A glutamate stands at the edge of a largely hydrophobic patch formed by two helices of the target, a thioredoxin-like [2Fe-2S] ferredoxin from Bacillota.

Target sequence: MKKLNVEVCVCTECVMKGAMDLIESIESLKKLKVQLRFNTQIQIEMNKCLGEAKHGLQSPLVKINDELVEKADSETVMAKIIALASQDIKSI

Starting minibinder, 86 residues: SNFNIEEMYERMEPVVPRDKELANLVLEYASLRVNGKPASPELVRKVRELVEKVDDPKVRKFFKDMIENGSEGRLMLAIAMIRGAQ

Modelled complex:
Amino acid sequence: MKKLNVEVCVCTECVMKGAMDLIESIESLKKLKVQLRFNTQIQIEMNKCLGEAKHGLQSPLVKINDELVEKADSETVMAKIIALASQDIKSI
Amino acid sequence: SNFNIEEMYERMEPVVPRDKELANLVLEYASLRVNGKPASPELVRKVRELVEKVDDPKVRKFFKDMIENGSEGRLMLAIAMIRGAQ
Repeated sequence: MKKLNVEVCVCTECVMKGAMDLIESIESLKKLKVQLRFNTQIQIEMNKCLGEAKHGLQSPLVKINDELVEKADSETVMAKIIALASQDIKSI
Repeated sequence: SNFNIEEMYERMEPVVPRDKELANLVLEYASLRVNGKPASPELVRKVRELVEKVDDPKVRKFFKDMIENGSEGRLMLAIAMIRGAQ
């Protein structure tokens, strides 16, 4: 089973800008598992700063595997996750 | 505010089952684009026309974003949401 790692920054500024809501949105992707037919396990981690020293203007931060997403919004993050999780089953 | 699959299903419930033409044409459009096939100008025009008539502003924005910013992931999300709401 393929794993996709999603790290969400939970520093104070990222939380104030909706990081916990982002986590909830990413978790809600489980409702699409049947429709999308992907067998990728989405692993969500909460970490501070994600290796970024300063990120107030770039908050919220999300890292999907090795790709950093700045000013993250739920639709953008979900679309990126879906695209990566669906690489093996592209015909839908 | 935030995009949540459960909330979007609730918002699509009065829209997608009640407008089969919208649902079918959006599926056709998104499926063509995710498979790298061109959508005819007539299909694009009709999909845009139907989407503009959607009353729920969050559902309307979701479909408009799929049309205007249709990355592979956004197209797949739209397909999944419509199929799940049918």

Every structure and outcome here reflects what a computer model expects, and none comes from an experiment. Mutations are always in the binder, and each variant is compared with the parent sequence, the best design so far.

## Variant 1

Binder Asn2 touches target Asp21 and Ser25, Glu6 forms a salt bridge with target Lys31, and Lys61 grazes target Glu75. What does N2E/E6R/K61D do?

Prediction: It ranks worse and cannot be placed reliably. Arg6 may repel target Lys31, though the other mutations could contribute.

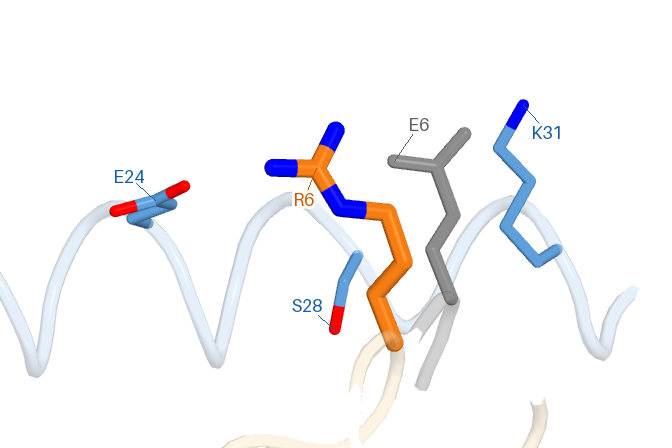
E6R overlaid on the parent pose, with the old side chain gray, the new one orange, and target Glu24, Ser28 and Lys31 blue. The close-ups each come from a single predicted structure, whose polar contacts are dashed; the discussion ignores those that don't recur across predictions.

## Variant 2

Binder Phe3 rests against target Glu75 and Met78, Glu72 skims target Ala83 and Lys90, and Ile79 meets target Ile92. How does F3Y/E72P/I79L fare?

Prediction: It ranks far worse, with an uncertain placement. The added hydroxyl or altered branching may disturb packing.

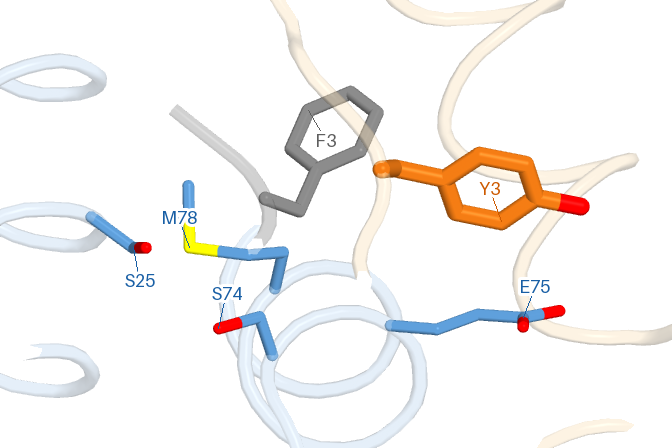
F3Y with target Ser25, Ser74, Glu75 and Met78.

## Variant 3

Binder Pro17 in helix 1 and Ala39 in a loop make no lasting target contact. Does P17K/A39V matter?

Prediction: It is predicted to bind better and becomes the parent sequence. Neither new residue engages the target, but the binder shifts: its Tyr9 gains target Gln35 and Leu36, while its Asn2 lets go. Removing proline may steady helix 1.

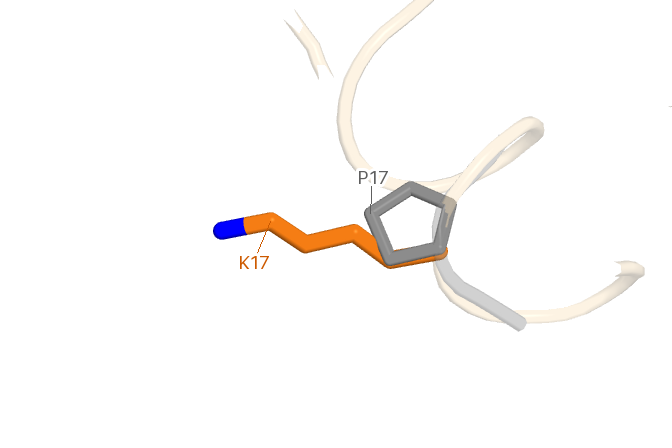
P17K, with the earlier binder overlaid on the new pose.

## Variant 4

In binder helix 5, Glu72 and Arg74 form salt bridges with target Lys90 and Glu75, respectively. What follows from E72P/R74F?

Prediction: The variant underperforms in silico. Phe74 still touches target Glu75, but both salt bridges disappear, a plausible cost.

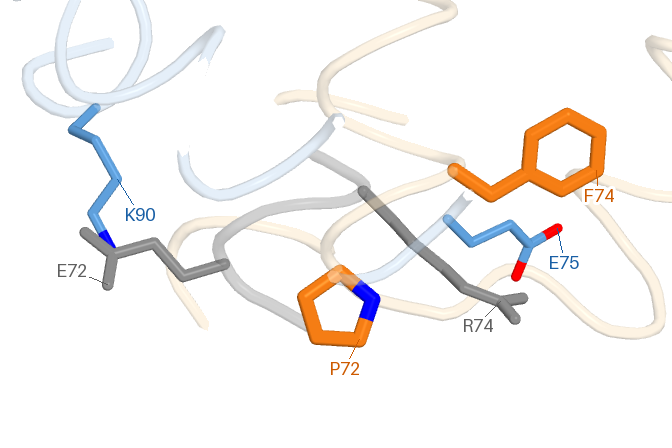
E72P/R74F with target Glu75 and Lys90.

## Variant 5

Binder Asn35 in helix 2 brushes the target's tail, and Arg74 pairs with target Glu75. How does N35W/R74H compare?

Prediction: It is predicted to bind far worse, and no dependable pose emerges. Tryptophan may crowd the tail, while mostly neutral histidine is a poor substitute in a salt bridge.

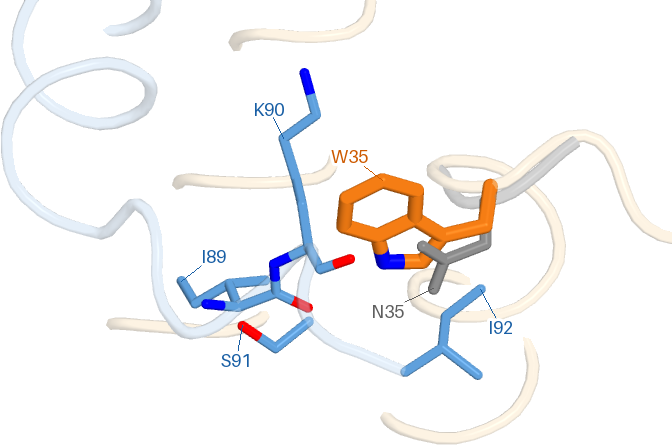
N35W overlaid on the parent pose, with target Ile89, Lys90, Ser91 and Ile92.

## Variant 6

Binder Tyr9 lies against target Leu32, Gln35 and Leu36, and the backbone of binder Arg83 hydrogen-bonds to target Arg37. What about Y9Q/R83V?

Prediction: The pair is predicted to be very harmful, leaving the placement unresolved. Glutamine probably cannot cover the leucines as an aromatic ring does.

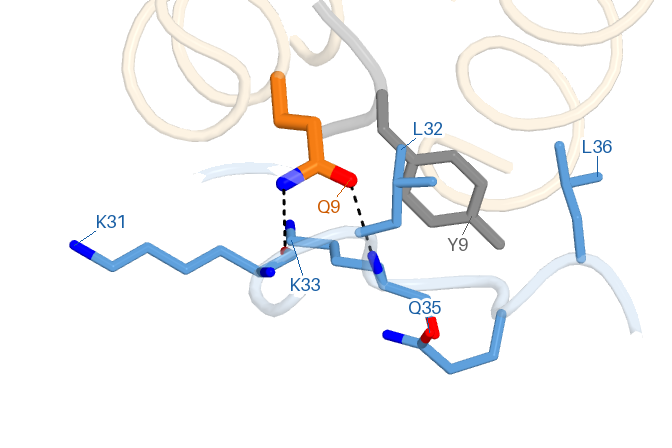
Y9Q with target Leu32, Gln35, Leu36 and neighbors.

## Variant 7

Binder Asn35 lightly touches the target's tail, and Gly73 in helix 5 grazes target Ala79. Where does N35W/G73K rank?

Prediction: It ranks far worse, without a trustworthy pose. Either larger side chain could keep the surfaces apart.

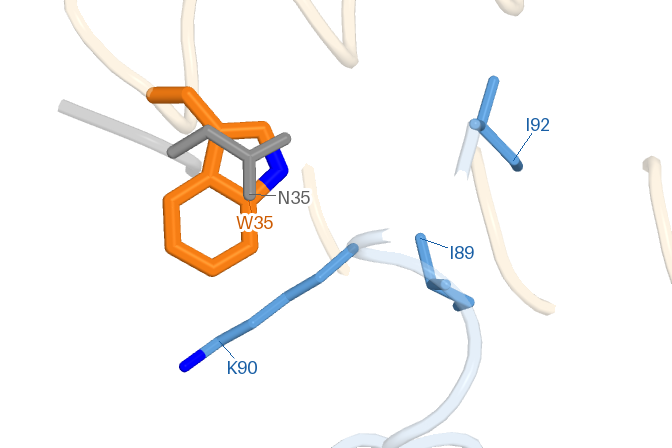
N35W with target Ile89, Lys90 and Ile92.

## Variant 8

Binder loop residue Asp19 has no regular partner on the target, while Glu72 pairs with target Lys90. What does D19N/E72P do?

Prediction: It is predicted to be harmless, ranking about level, and is not kept. Pro72 only skims target Ala79, so this salt bridge seems dispensable, which casts suspicion on R74F in variant 4.

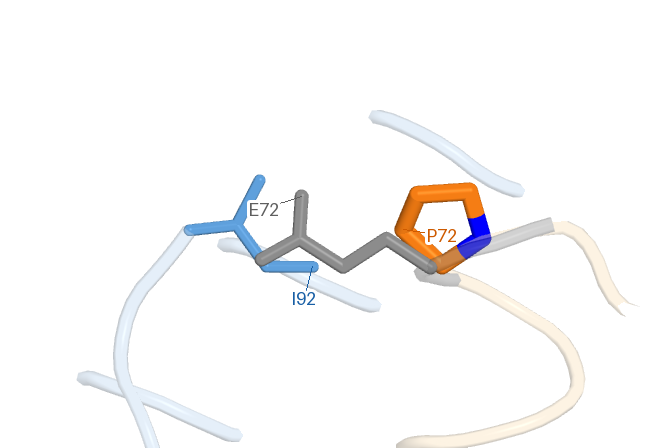
E72P with target Ile92, the earlier binder overlaid on the new pose.

## Variant 9

Binder Arg48 in helix 3 and Leu75 in helix 5 lack persistent target contacts. How does R48K/L75M fare?

Prediction: It outperforms the parent sequence in silico by a wide margin and replaces it. Both residues stay off the interface, but binder Asn35 gains a hydrogen bond to the backbone of target Ile89, and binder Ile5 trades target Met78 for Ser25. Internal repacking is a possible cause.

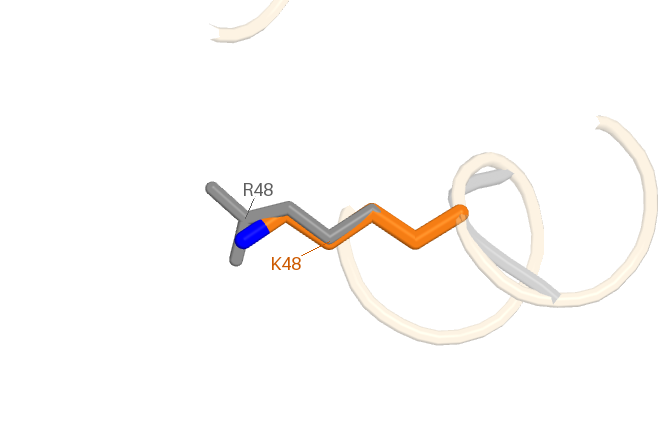
R48K, with the earlier binder overlaid on the new pose.

## Variant 10

Binder Asn35 now hydrogen-bonds to the backbone of target Ile89 and Ser91, and Gly84 brushes target Gln35 and Arg37. What follows from N35Y/G84Y?

Prediction: The pair is predicted to weaken binding greatly, and the pose is uncertain. The rings may be too bulky, and tyrosine is unlikely to reproduce the amide's hydrogen bonds.

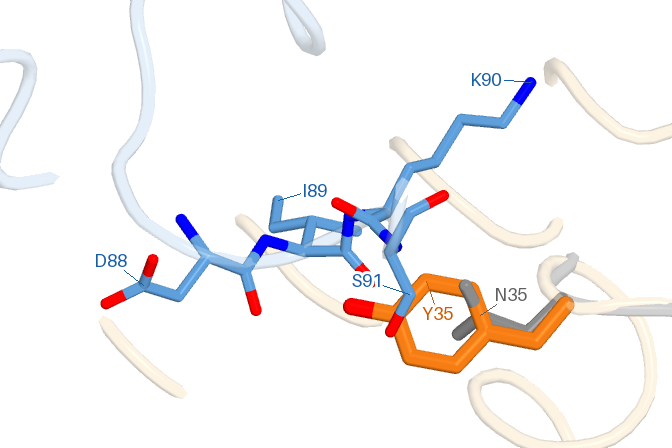
N35Y overlaid on the parent pose, with target Asp88 through Ser91.

## Variant 11

Binder Met76 nestles among target Ala79, Ile82, Ala83, Ile89 and Lys90, while binder Arg11 is off the interface. What about R11A/M76Q?

Prediction: It ranks far worse. Gln76 keeps only faint contact with target Ala79, Ile82 and Ala83, suggesting that a polar amide suits this greasy pocket poorly.

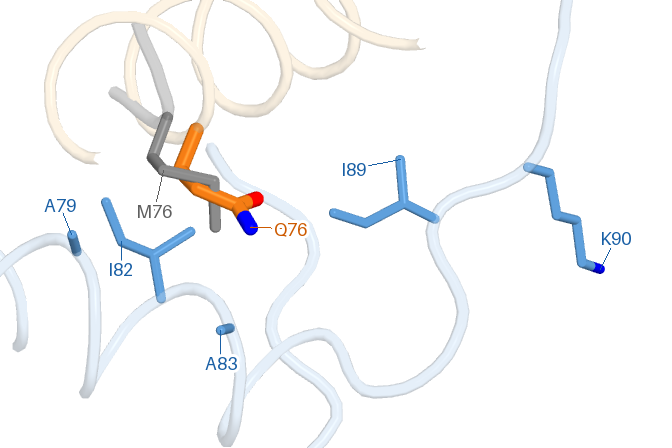
M76Q with target Ala79, Ile82, Ala83, Ile89 and Lys90.

## Variant 12

Binder Tyr9 and Met81 both touch target Leu36, and the tyrosine also meets target Gln35. How does Y9R/M81F compare?

Prediction: It underperforms badly in silico and has no reliable placement. Losing the tyrosine ring is again a suspect, although rigid phenylalanine may also fit poorly.

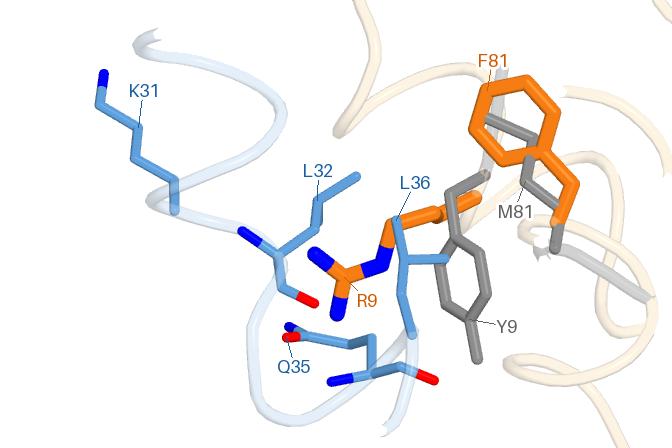
Y9R/M81F overlaid on the parent pose, with target Lys31, Leu32, Gln35 and Leu36.

## Variant 13

Binder Met8 in helix 1, Arg33 in helix 2 and Gly70 in a loop have no consistent target partners. Does M8I/R33V/G70E matter?

Prediction: The trio is predicted to be helpful and is carried forward. None engages the target, yet binder Ile5 regains target Met78 and binder Tyr9 regains target Leu32. The effect looks indirect, and no single mutation can be credited.

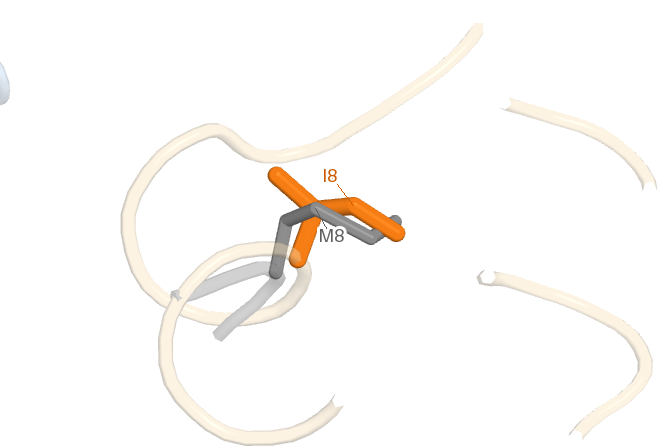
M8I, with no target residue near enough to draw.

## Variant 14

Binder Val34 grazes target Ile89 and Lys90, binder Met76 fills its pocket, and Met81 meets target Leu36. What does V34L/M76K/M81A do?

Prediction: It is predicted to bind far worse, with no settled pose. Burying lysine's charge is probably costly, and alanine may leave target Leu36 uncovered.

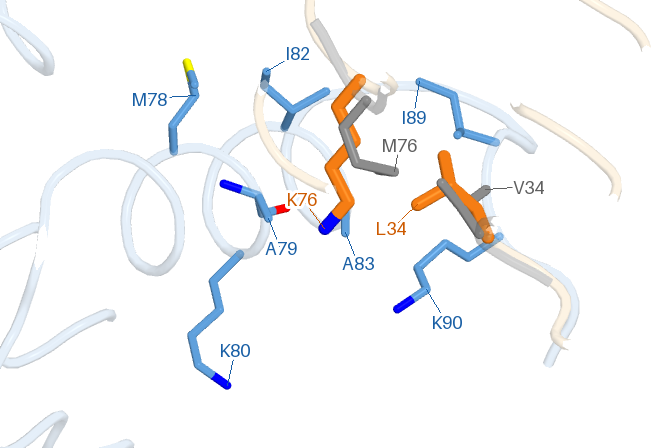
V34L/M76K overlaid on the parent pose, with target Ala79, Ile82, Ala83, Ile89 and Lys90.

## Variant 15

Binder Met76 and Met81 contact different target helices, around Ile82 and Leu36. Where does M76Q/M81A rank?

Prediction: It ranks far worse and cannot be positioned with confidence. Reduced hydrophobic contact on both helices is a likely reason.

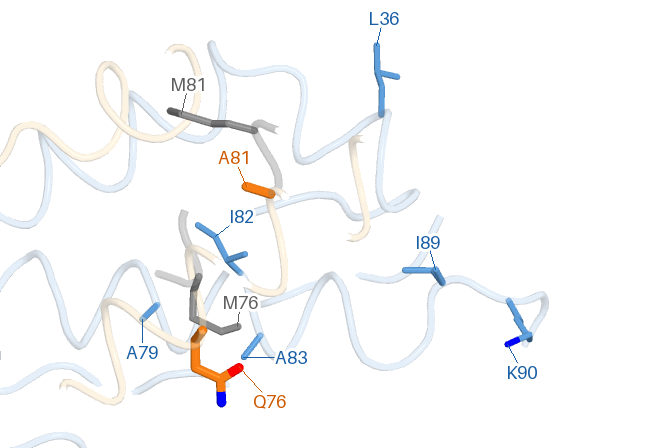
M76Q/M81A with target Leu36, Ala79, Ile82, Ala83, Ile89 and Lys90.

## Variant 16

Binder Asp19 is off the interface, Met76 occupies the pocket, and Ile79 leans on target Ile89. How does D19S/M76A/I79V fare?

Prediction: It is predicted to weaken binding. Ala76 reaches only target Ala79 and Ile82, while binder Val79 loses contact and binder Asn35 loses its bonds to the tail's backbone. The shorter side chains seem unable to support the tail.

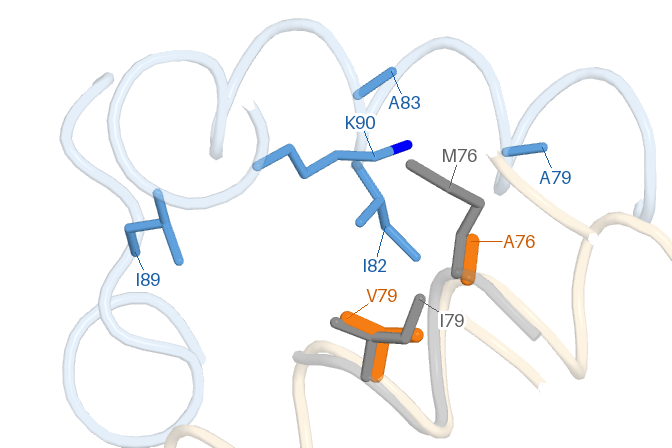
M76A/I79V with target Ala79, Ile82, Ala83, Ile89 and Lys90.

## Variant 17

Binder Met76 bridges the target's last helix and tail, while Ala85 in helix 5 makes no lasting contact. What about M76Q/A85L?

Prediction: It ranks far worse. Gln76 touches target Ala79 and Ile82 but loses the tail, and binder Leu85 adds no contact. Binder Asn35 also loses its bonds to the target backbone, again suggesting that the tail depends on a long nonpolar neighbor.

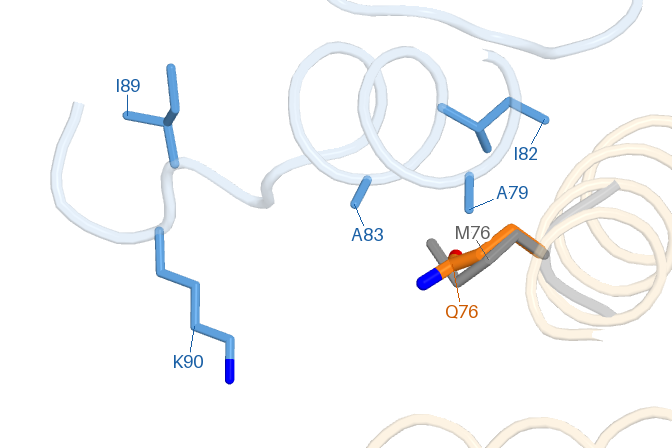
M76Q with target Ala79, Ile82, Ala83, Ile89 and Lys90.

## Variant 18

Binder Ile5 sits against target Ser25, Ser28, Leu29 and Met78. Binder Asn35 holds the tail, and Gly73 skims target Glu75, Met78 and Ala79. What follows from I5K/N35K/G73E?

Prediction: The set is predicted to be very harmful, yielding no credible pose. The lysines may bury charge and disrupt hydrogen bonds, while glutamate may repel target Glu75.

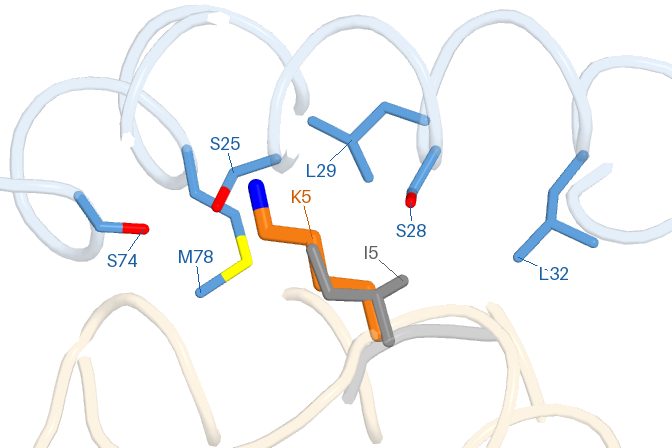
I5K overlaid on the parent pose, with target Ser25, Ser28, Leu29, Leu32 and Met78.

## Variant 19

Binder Arg74 pairs with target Glu75, and the backbone of binder Gly84 hydrogen-bonds to target Arg37. How does R74D/G84Y compare?

Prediction: It underperforms severely in silico, and its placement is doubtful. Aspartate probably turns attraction into repulsion, and tyrosine may crowd the helix end.

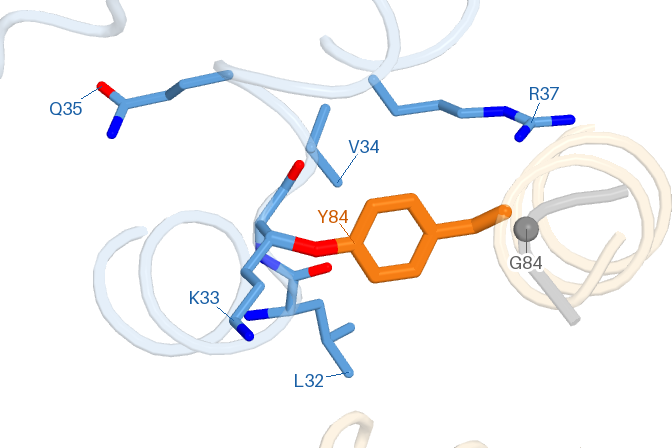
G84Y with target Leu32, Gln35, Arg37 and neighbors.

## What the target wants

The best design is variant 13, which carries M8I/P17K/R33V/A39V/R48K/G70E/L75M. It ranks far better than the start, and its interface is predicted with confidence.

Final sequence: SNFNIEEIYERMEPVVKRDKELANLVLEYASLVVNGKPVSPELVRKVKELVEKVDDPKVRKFFKDMIENESEGRMMLAIAMIRGAQ

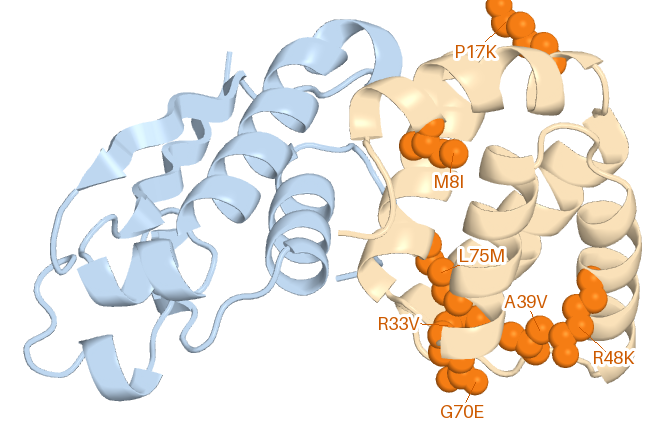
The final complex, with the target pale blue, the binder pale orange and the mutated side chains as orange spheres.

The predictions favor a hydrophobic center. Binder position 76 suits a long nonpolar side chain, here methionine, reaching from target Ala79 and Ile82 to Ile89. Binder Leu77, Ile79, Ala80 and Met81 extend that surface. From binder helix 1, aliphatic Ile5 covers target Leu29 and Met78, and aromatic Tyr9 covers target Leu32 and Leu36.

At the rim, they favor a compact amide at binder position 35 to bond with the tail's backbone, and arginine at 74 facing target Glu75. They disfavor polar or short residues at binder position 76, loss of the ring at 9 or the positive charge at 74, and bulk at 35, 73 and 84, though each lesson rests on combined mutations. All retained mutations lie off the interface, so the predictions favor preserving these contacts while adjusting the scaffold behind them.